Researcher: What is the target, and what are we starting from?

Modeller: It is an ATP-binding protein, possibly one domain of a larger one. The binder is a 94-residue minibinder.

Target: MIKPEEFRMPEGVRIIVAYPGVGKSKLTESSRAFIDLDRPDLKKDMAEYLRLINQSLAIPGTTVLLPSWQEMRDMLQSENLPYVLFWPSRDLKFDYNKRYVNRGSPKGLVDTLWWKWDEFHDSCEQDPTPYKVEMRQSQAYLSDYFL
Starting binder: SSAEAEKLRRDFREGLALLKEAFLDGDSAANLETYGEILASKFKNPELKKKSAQAFADLMASSGASREEKERAADEYSREMIALLEEDLRLRAQ

Folding the sequences together gives this model.
Amino acid sequence: MIKPEEFRMPEGVRIIVAYPGVGKSKLTESSRAFIDLDRPDLKKDMAEYLRLINQSLAIPGTTVLLPSWQEMRDMLQSENLPYVLFWPSRDLKFDYNKRYVNRGSPKGLVDTLWWKWDEFHDSCEQDPTPYKVEMRQSQAYLSDYFL
Amino acid sequence: SSAEAEKLRRDFREGLALLKEAFLDGDSAANLETYGEILASKFKNPELKKKSAQAFADLMASSGASREEKERAADEYSREMIALLEEDLRLRAQ
Repeated sequence: MIKPEEFRMPEGVRIIVAYPGVGKSKLTESSRAFIDLDRPDLKKDMAEYLRLINQSLAIPGTTVLLPSWQEMRDMLQSENLPYVLFWPSRDLKFDYNKRYVNRGSPKGLVDTLWWKWDEFHDSCEQDPTPYKVEMRQSQAYLSDYFL
Repeated sequence: SSAEAEKLRRDFREGLALLKEAFLDGDSAANLETYGEILASKFKNPELKKKSAQAFADLMASSGASREEKERAADEYSREMIALLEEDLRLRAQ
């Protein structure tokens, strides 16, 4: 268990893969060092994602924020791009669903995140990255780890 | 499969619990509608899906009532939705 105030990015790692609702946009509002590539206009074009990731990493001192899709993580692994994976504890299903609904997330996304909650959590827990952060505090956001 | 049906029942009951909590806490009509639609999305039978929409409308008719009346309405909604789910599951098994 890693408390927010104890977290440090691993040496040489400048990519964060983050589960929906952890607060990627909130983090980028507070710091220009973070580049959020979780963008609807990219339409899961993985080649374009890879290009943008490499472009962003060419800027010294930046950290890239990405969606937690299995395809995204598979691509990062195949490209040998290390990343930290952030996801909420499995028992925060109610709290995170309230986040999605309150922010006005598309109904299809909320539906998927509800019915596939366990499947997505199994996927995160089984991810081969050695850099995992399970967010156990119902009120915590990603920005709390980067004060 | 039987394991899949049991998981659906469990997740469905959790969704009902979330909706009840939100309803009693006075959440917006738009949020409550989203919770109801998440539950309704699991009905395969169109007539049962229509009945679930009517059950939700009946629940929302109590939105301005006392907490005690809202709790009774939420419990009634939950019982009806569970009955609809069991009927839908029975029909799938044919």

Researcher: Where does the binder sit?

Modeller: On a helical surface of the target. Trp114, Trp115, Phe94, Val101 and Val110 give it greasy patches, Lys93, Lys98 and Lys107 positive charge, and Asp111 and Asp118 negative charge. The binder's first two helices cover it. Structures and effects alike come from computation, and no experiment has checked them.

Researcher: Take Y35S with S41N, both on the binder's second helix. Does this variant compromise binding relative to the incumbent, the best design so far?

Modeller: Yes, severely, by prediction. Tyr35 packs against the target's Val101, and Ser41 hydrogen-bonds to Asp111 and Trp115. Neither replacement is placed reliably in the model. Serine is too small to replace tyrosine's packing, which may contribute, but the two changes can't be separated. The incumbent stays.

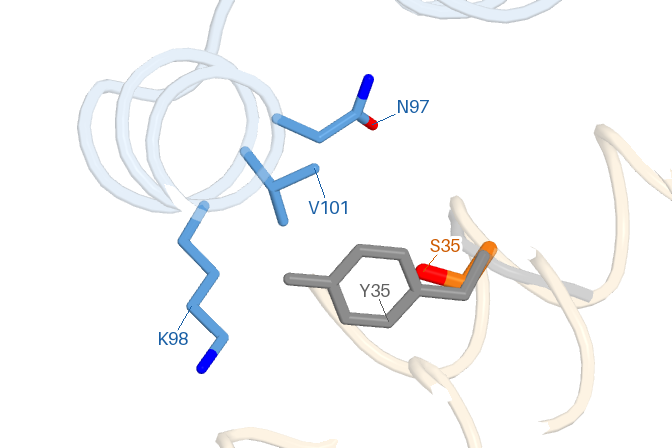
Y35S near the target's Asn97, Lys98 and Val101, laid onto the earlier design's pose; old side chain gray, new one orange, target residues blue. These views use one predicted model apiece and draw its polar contacts as dashes; the text follows the consensus of the predictions, so the two can differ.

Researcher: Claim: the K42N variant, also on helix two, is a better binder than the incumbent. Agree or disagree?

Modeller: Disagree; it is predicted to bind far worse. Lys42 lies against the target's Trp115, and Asn42 still does. The one recorded loss is nearby, where the binder's Ile38 no longer touches Asp111. That seems too little to explain so large a drop. The incumbent stays.

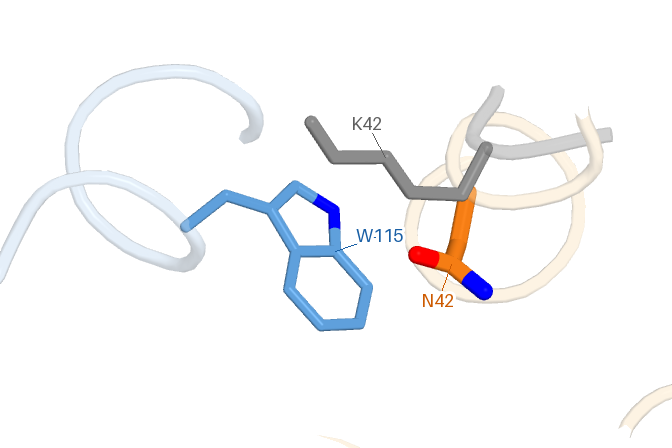
K42N beside the target's Trp115.

Researcher: Next, K7N on helix one with Y35V on helix two. Does this variant show enhanced affinity over the incumbent?

Modeller: No, the predicted affinity is greatly diminished. Lys7 forms a salt bridge with the target's Asp118, while Tyr35 covers Val101. Neither new side chain has a dependable position. Asparagine has no charge to pair with Asp118, a likely part of the cost, though the share due to Y35V is unknown. The incumbent stays.

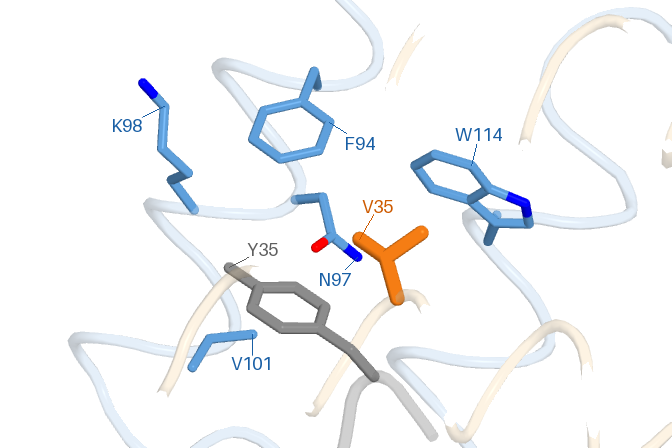
Y35V and the surrounding target residues, including Val101, Asn97 and Lys98.

Researcher: What about E37Q and K42N together? Does the pair compromise binding?

Modeller: Yes, badly, in the model. Glu37 pairs its negative charge with the target's Lys107; neutral Gln37 keeps the packing but not the salt bridge. Asn42 still rests on Trp115, and Ile38 again loses Asp111. Since K42N alone is also predicted to be far worse, this result can't show what E37Q costs. The incumbent stays.

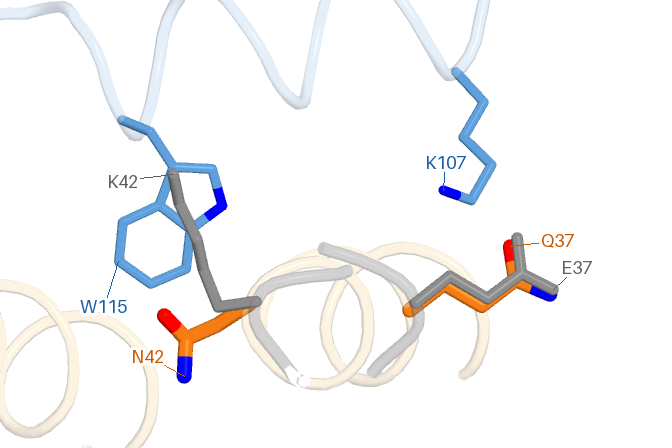
E37Q and K42N beside the target's Lys107 and Trp115.

Researcher: Now N31D, on helix two. Claim: this variant beats the incumbent. Agree or disagree?

Modeller: Disagree; it is expected to bind far worse. Asn31 packs on the target's Val101 and hydrogen-bonds to Asn102. The model can't settle Asp31 into either role. A probable reason is that a charged group suits this mostly neutral spot less well than an amide. The incumbent stays.

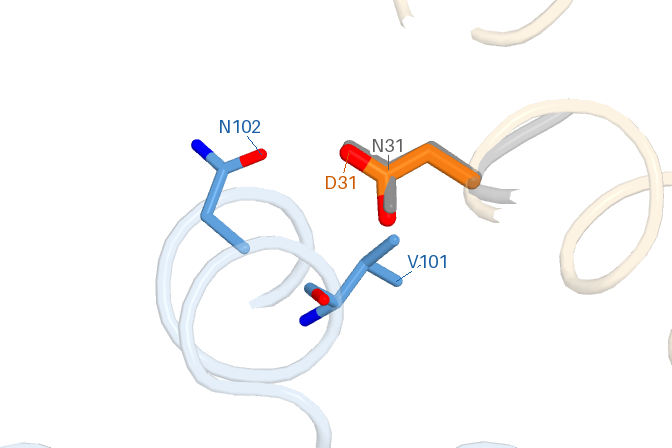
N31D near the target's Val101 and Asn102, laid onto the earlier design's pose.

Researcher: And K42F? Does an aromatic ring facing Trp115 bring enhanced affinity?

Modeller: No, the computed affinity is much diminished. Lys42 packs on Trp115, but Phe42 finds no reliable place there. Phenylalanine can stack on tryptophan in principle, so the contacts show what is lost without saying why. The incumbent stays.

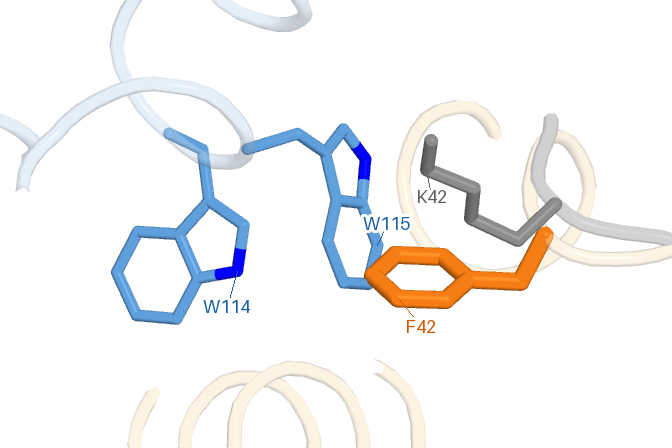
K42F near the target's Trp114 and Trp115, laid onto the earlier design's pose.

Researcher: Turn to L18V on helix one, with E33W on helix two. Is binding compromised?

Modeller: Yes, heavily, according to the prediction. Leu18 fills a groove lined by the target's Phe94, Asn97, Lys98 and Trp114, whereas Glu33 has only a marginal contact with Lys107. Neither Val18 nor Trp33 is confidently positioned. Valine's shorter side chain may fill the groove less well, but bulky Trp33 could be just as responsible. The incumbent stays.

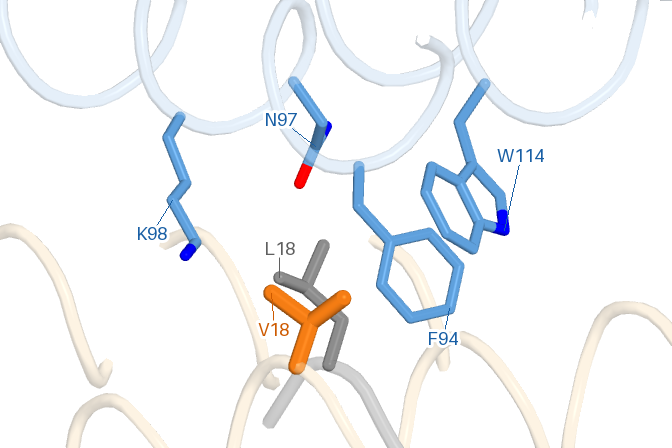
L18V among the target's Phe94, Asn97, Lys98 and Trp114.

Researcher: Claim: a variant with E33D and I38K, both on helix two, is a better binder. Agree or disagree?

Modeller: Disagree; the model has it binding far worse. Ile38 is central, touching the target's Val110, Asp111, Trp114 and Trp115, with its backbone hydrogen-bonded to Trp115. Neither Lys38 nor Asp33 keeps a trustworthy position. Putting a charge where a greasy side chain meets two tryptophans is the likelier problem, since Glu33 contributes little, but the pair was not split. The incumbent stays.

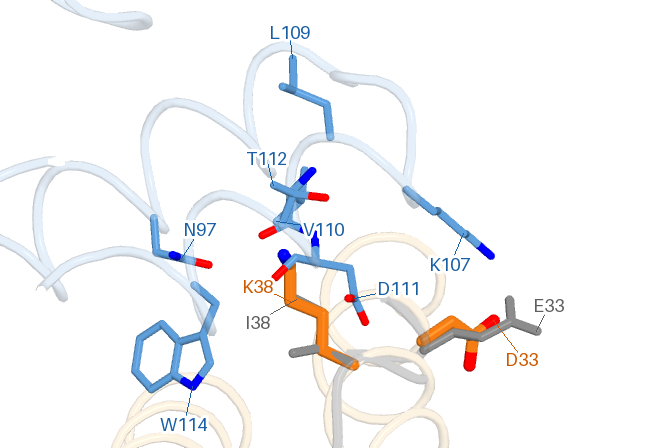
I38K and E33D near target residues including Lys107, Val110, Asp111 and Trp114, laid onto the earlier design's pose.

Researcher: L18D changes position 18 alone. Does it show enhanced affinity?

Modeller: No, it is predicted to be far weaker. Asp18 has no dependable pose among Phe94, Asn97, Lys98 and Trp114, where Leu18 packs. Lys98 might seem to invite a negative charge, but aspartate is small and polar, and probably can't replace leucine's greasy contact. The incumbent stays.

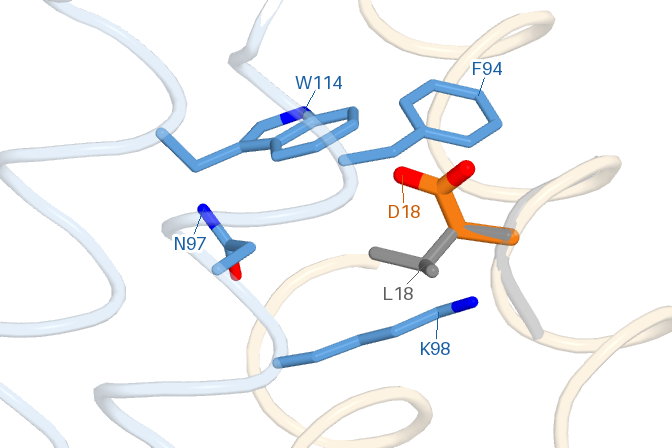
L18D near the target's Phe94, Asn97, Lys98 and Trp114, laid onto the earlier design's pose.

Researcher: Consider E37Y with K42S. Does this variant compromise binding relative to the incumbent?

Modeller: No, it's a predicted improvement. Tyr37 gives up Glu37's salt bridge with the target's Lys107 but packs on both Lys107 and Asp111. Ser42 still touches Trp115. Nearby, the binder's Thr34 gains Val110 while Ala17 loses Phe94. Tyrosine's broader surface may help, though the credit belongs to the pair. Both changes carry forward into the new incumbent.

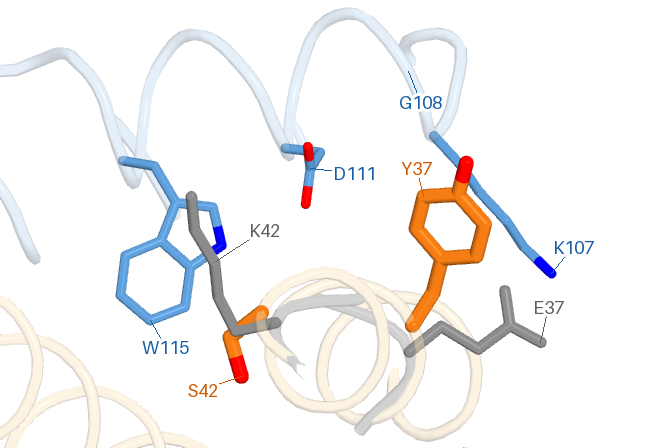
E37Y and K42S near the target's Lys107, Gly108, Asp111 and Trp115.

Researcher: On that background, claim: L18F binds better. Agree or disagree?

Modeller: Disagree; it's predicted to be about equal. Phe18 packs on the same four residues as Leu18: Phe94, Asn97, Lys98 and Trp114. Elsewhere the binder's Glu21 loses its salt bridge with Lys98, and Thr34 its contact with Lys107. Either large greasy side chain seems to suit the groove. The incumbent stays.

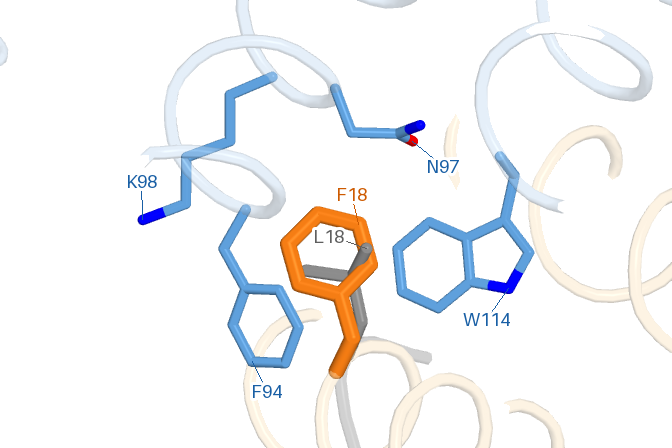
L18F among the target's Phe94, Asn97, Lys98 and Trp114.

Researcher: Does N31E, a longer acid at position 31, enhance affinity?

Modeller: No, the predicted affinity is diminished. Glu31 still packs on the target's Val101 but loses Asn31's hydrogen bond to Asn102. As with N31D, a charge replaces a neutral amide and that bond goes, which plausibly accounts for the loss. The incumbent stays.

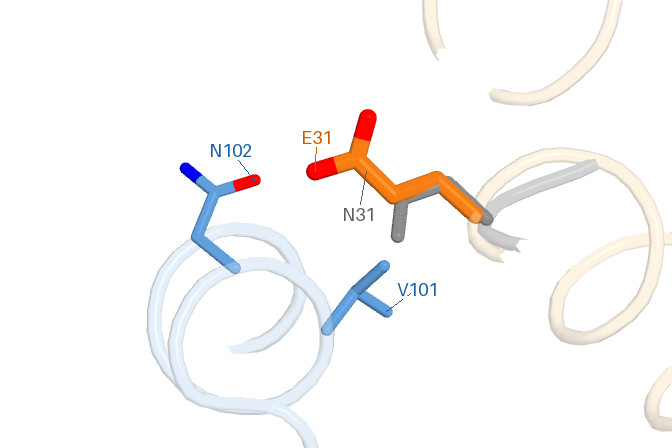
N31E near the target's Val101 and Asn102.

Researcher: Next, D25E on helix one with Y37D on helix two. Is binding compromised?

Modeller: Yes, the model predicts weaker binding. Asp37 forms a salt bridge with the target's Lys107 but loses Tyr37's contact with Asp111. Thr34 also drops Lys107 and Val110, and Ile38 drops Asp111. The regained charge pair apparently doesn't repay the lost packing. Residue 25 has no steady target contact before or after, but this pair alone can't clear D25E. The incumbent stays.

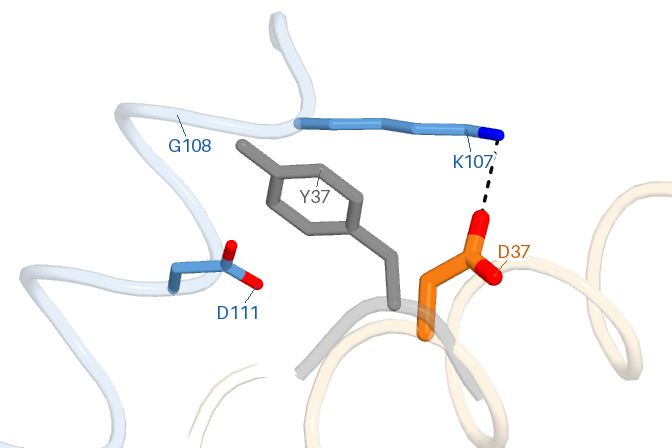
Y37D near the target's Lys107, Gly108 and Asp111.

Researcher: Claim: E14D, on helix one, makes a better binder. Agree or disagree?

Modeller: Agree, it is predicted to bind better. Glu14 has a salt bridge with the target's Lys93 and packs on Phe94 and Trp114. Asp14, one carbon shorter, keeps the packing but loses the salt bridge. The listed contacts therefore don't explain the gain. E14D joins E37Y and K42S in the new incumbent.

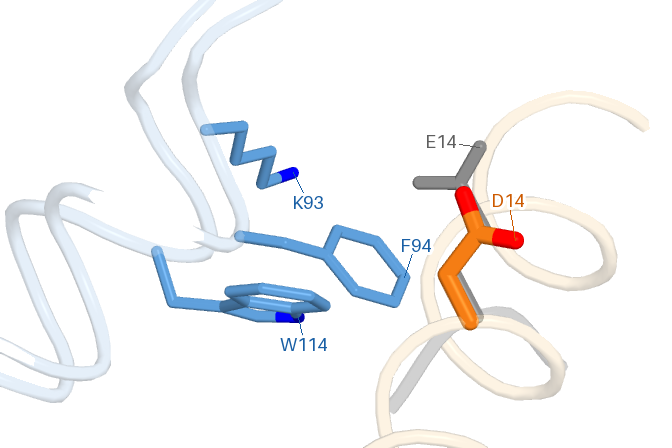
E14D near the target's Lys93, Phe94 and Trp114.

Researcher: Then D11N on helix one with S42K on helix two. Does the variant show enhanced affinity?

Modeller: No, the prediction is comparable. Asp11 has a salt bridge with the target's Lys93, but also sits near the like-charged Asp118. Asn11 swaps the salt bridge for a hydrogen bond to Lys93 and keeps both its backbone hydrogen bond to Trp114 and its packing on Trp115. Lys42 touches Trp115, as Ser42 does. With so much preserved, a similar result is reasonable. The incumbent stays.

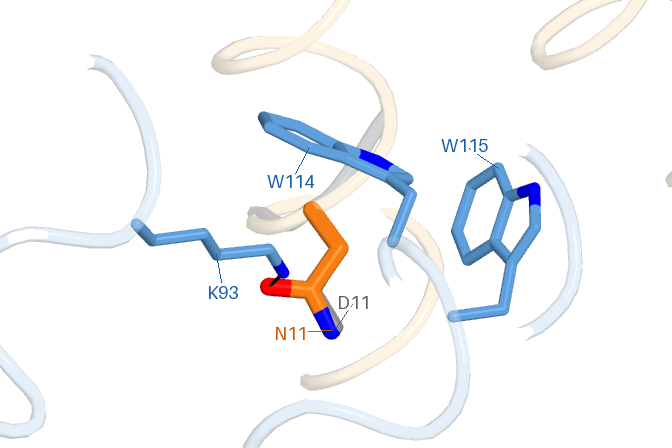
D11N near the target's Lys93, Trp114 and Trp115.

Researcher: What if D11N comes with L18F instead? Does that compromise binding?

Modeller: Yes, it is expected to bind worse. Phe18 keeps all of Leu18's contacts, but Asn11 retains only its packing on Trp115, losing both Lys93 and the backbone hydrogen bond to Trp114. The binder's Lys7 also loses Asp118. Fewer polar contacts may explain the drop, which belongs to the combination. The incumbent stays.

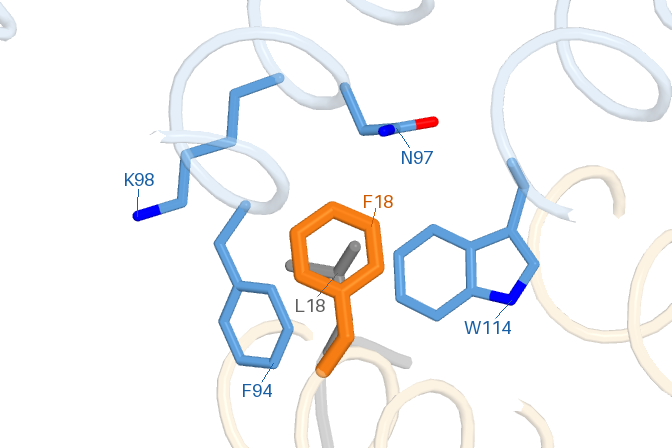
L18F, from the variant that also carries D11N, among the target's Phe94, Asn97, Lys98 and Trp114.

Researcher: And D25E alone: a better binder, agree or disagree?

Modeller: Disagree; it's predicted to be about equal. Neither acid makes a steady target contact, and the charge is unchanged. This points to Y37D as the main source of the earlier pair's loss, although that test was on the incumbent before E14D. The incumbent stays.

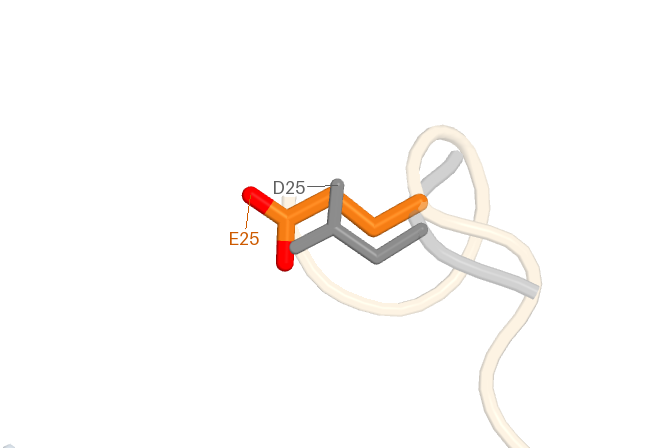
D25E, with no target residue close enough to be drawn.

Researcher: So which design finishes best?

Modeller: The starting binder with E14D, E37Y and K42S, predicted to be far better than the start.

Final design: SSAEAEKLRRDFRDGLALLKEAFLDGDSAANLETYGYILASSFKNPELKKKSAQAFADLMASSGASREEKERAADEYSREMIALLEEDLRLRAQ

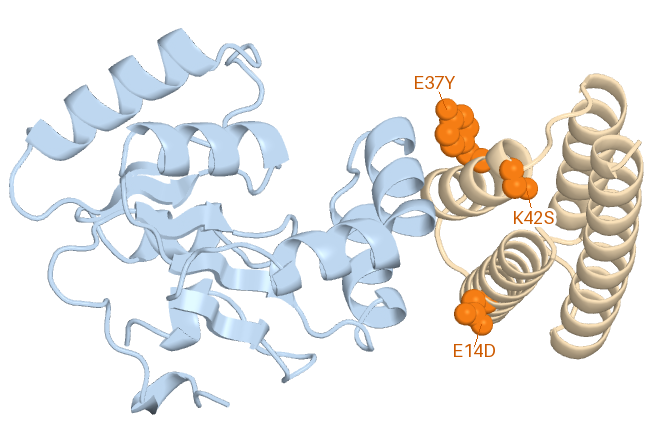
The whole final complex, target pale blue and binder pale orange, with the side chains that differ from the start as orange spheres.

Researcher: What does this target want from a binder?

Modeller: The predictions favor a large greasy side chain at 18, where leucine and phenylalanine look equal and aspartate fails, and isoleucine at 38, though I38K was tested only with E33D. They favor neutral asparagine at 31, beside Val101 and Asn102, over either acid. At 37, tyrosine's packing on Lys107 and Asp111 looks better than aspartate's salt bridge. Keeping Tyr35 and Lys7 seems prudent, but their replacements were tested only in pairs.

Researcher: And the less settled positions?

Modeller: At 14, aspartate is favored over glutamate for no clear reason. At 11, asparagine is tolerated in one pair and not in another. At 42, asparagine and phenylalanine do badly beside Glu37, while serine and lysine look similar beside Tyr37. The main things to avoid are charges in the greasy contacts and trading broad packing for a single salt bridge.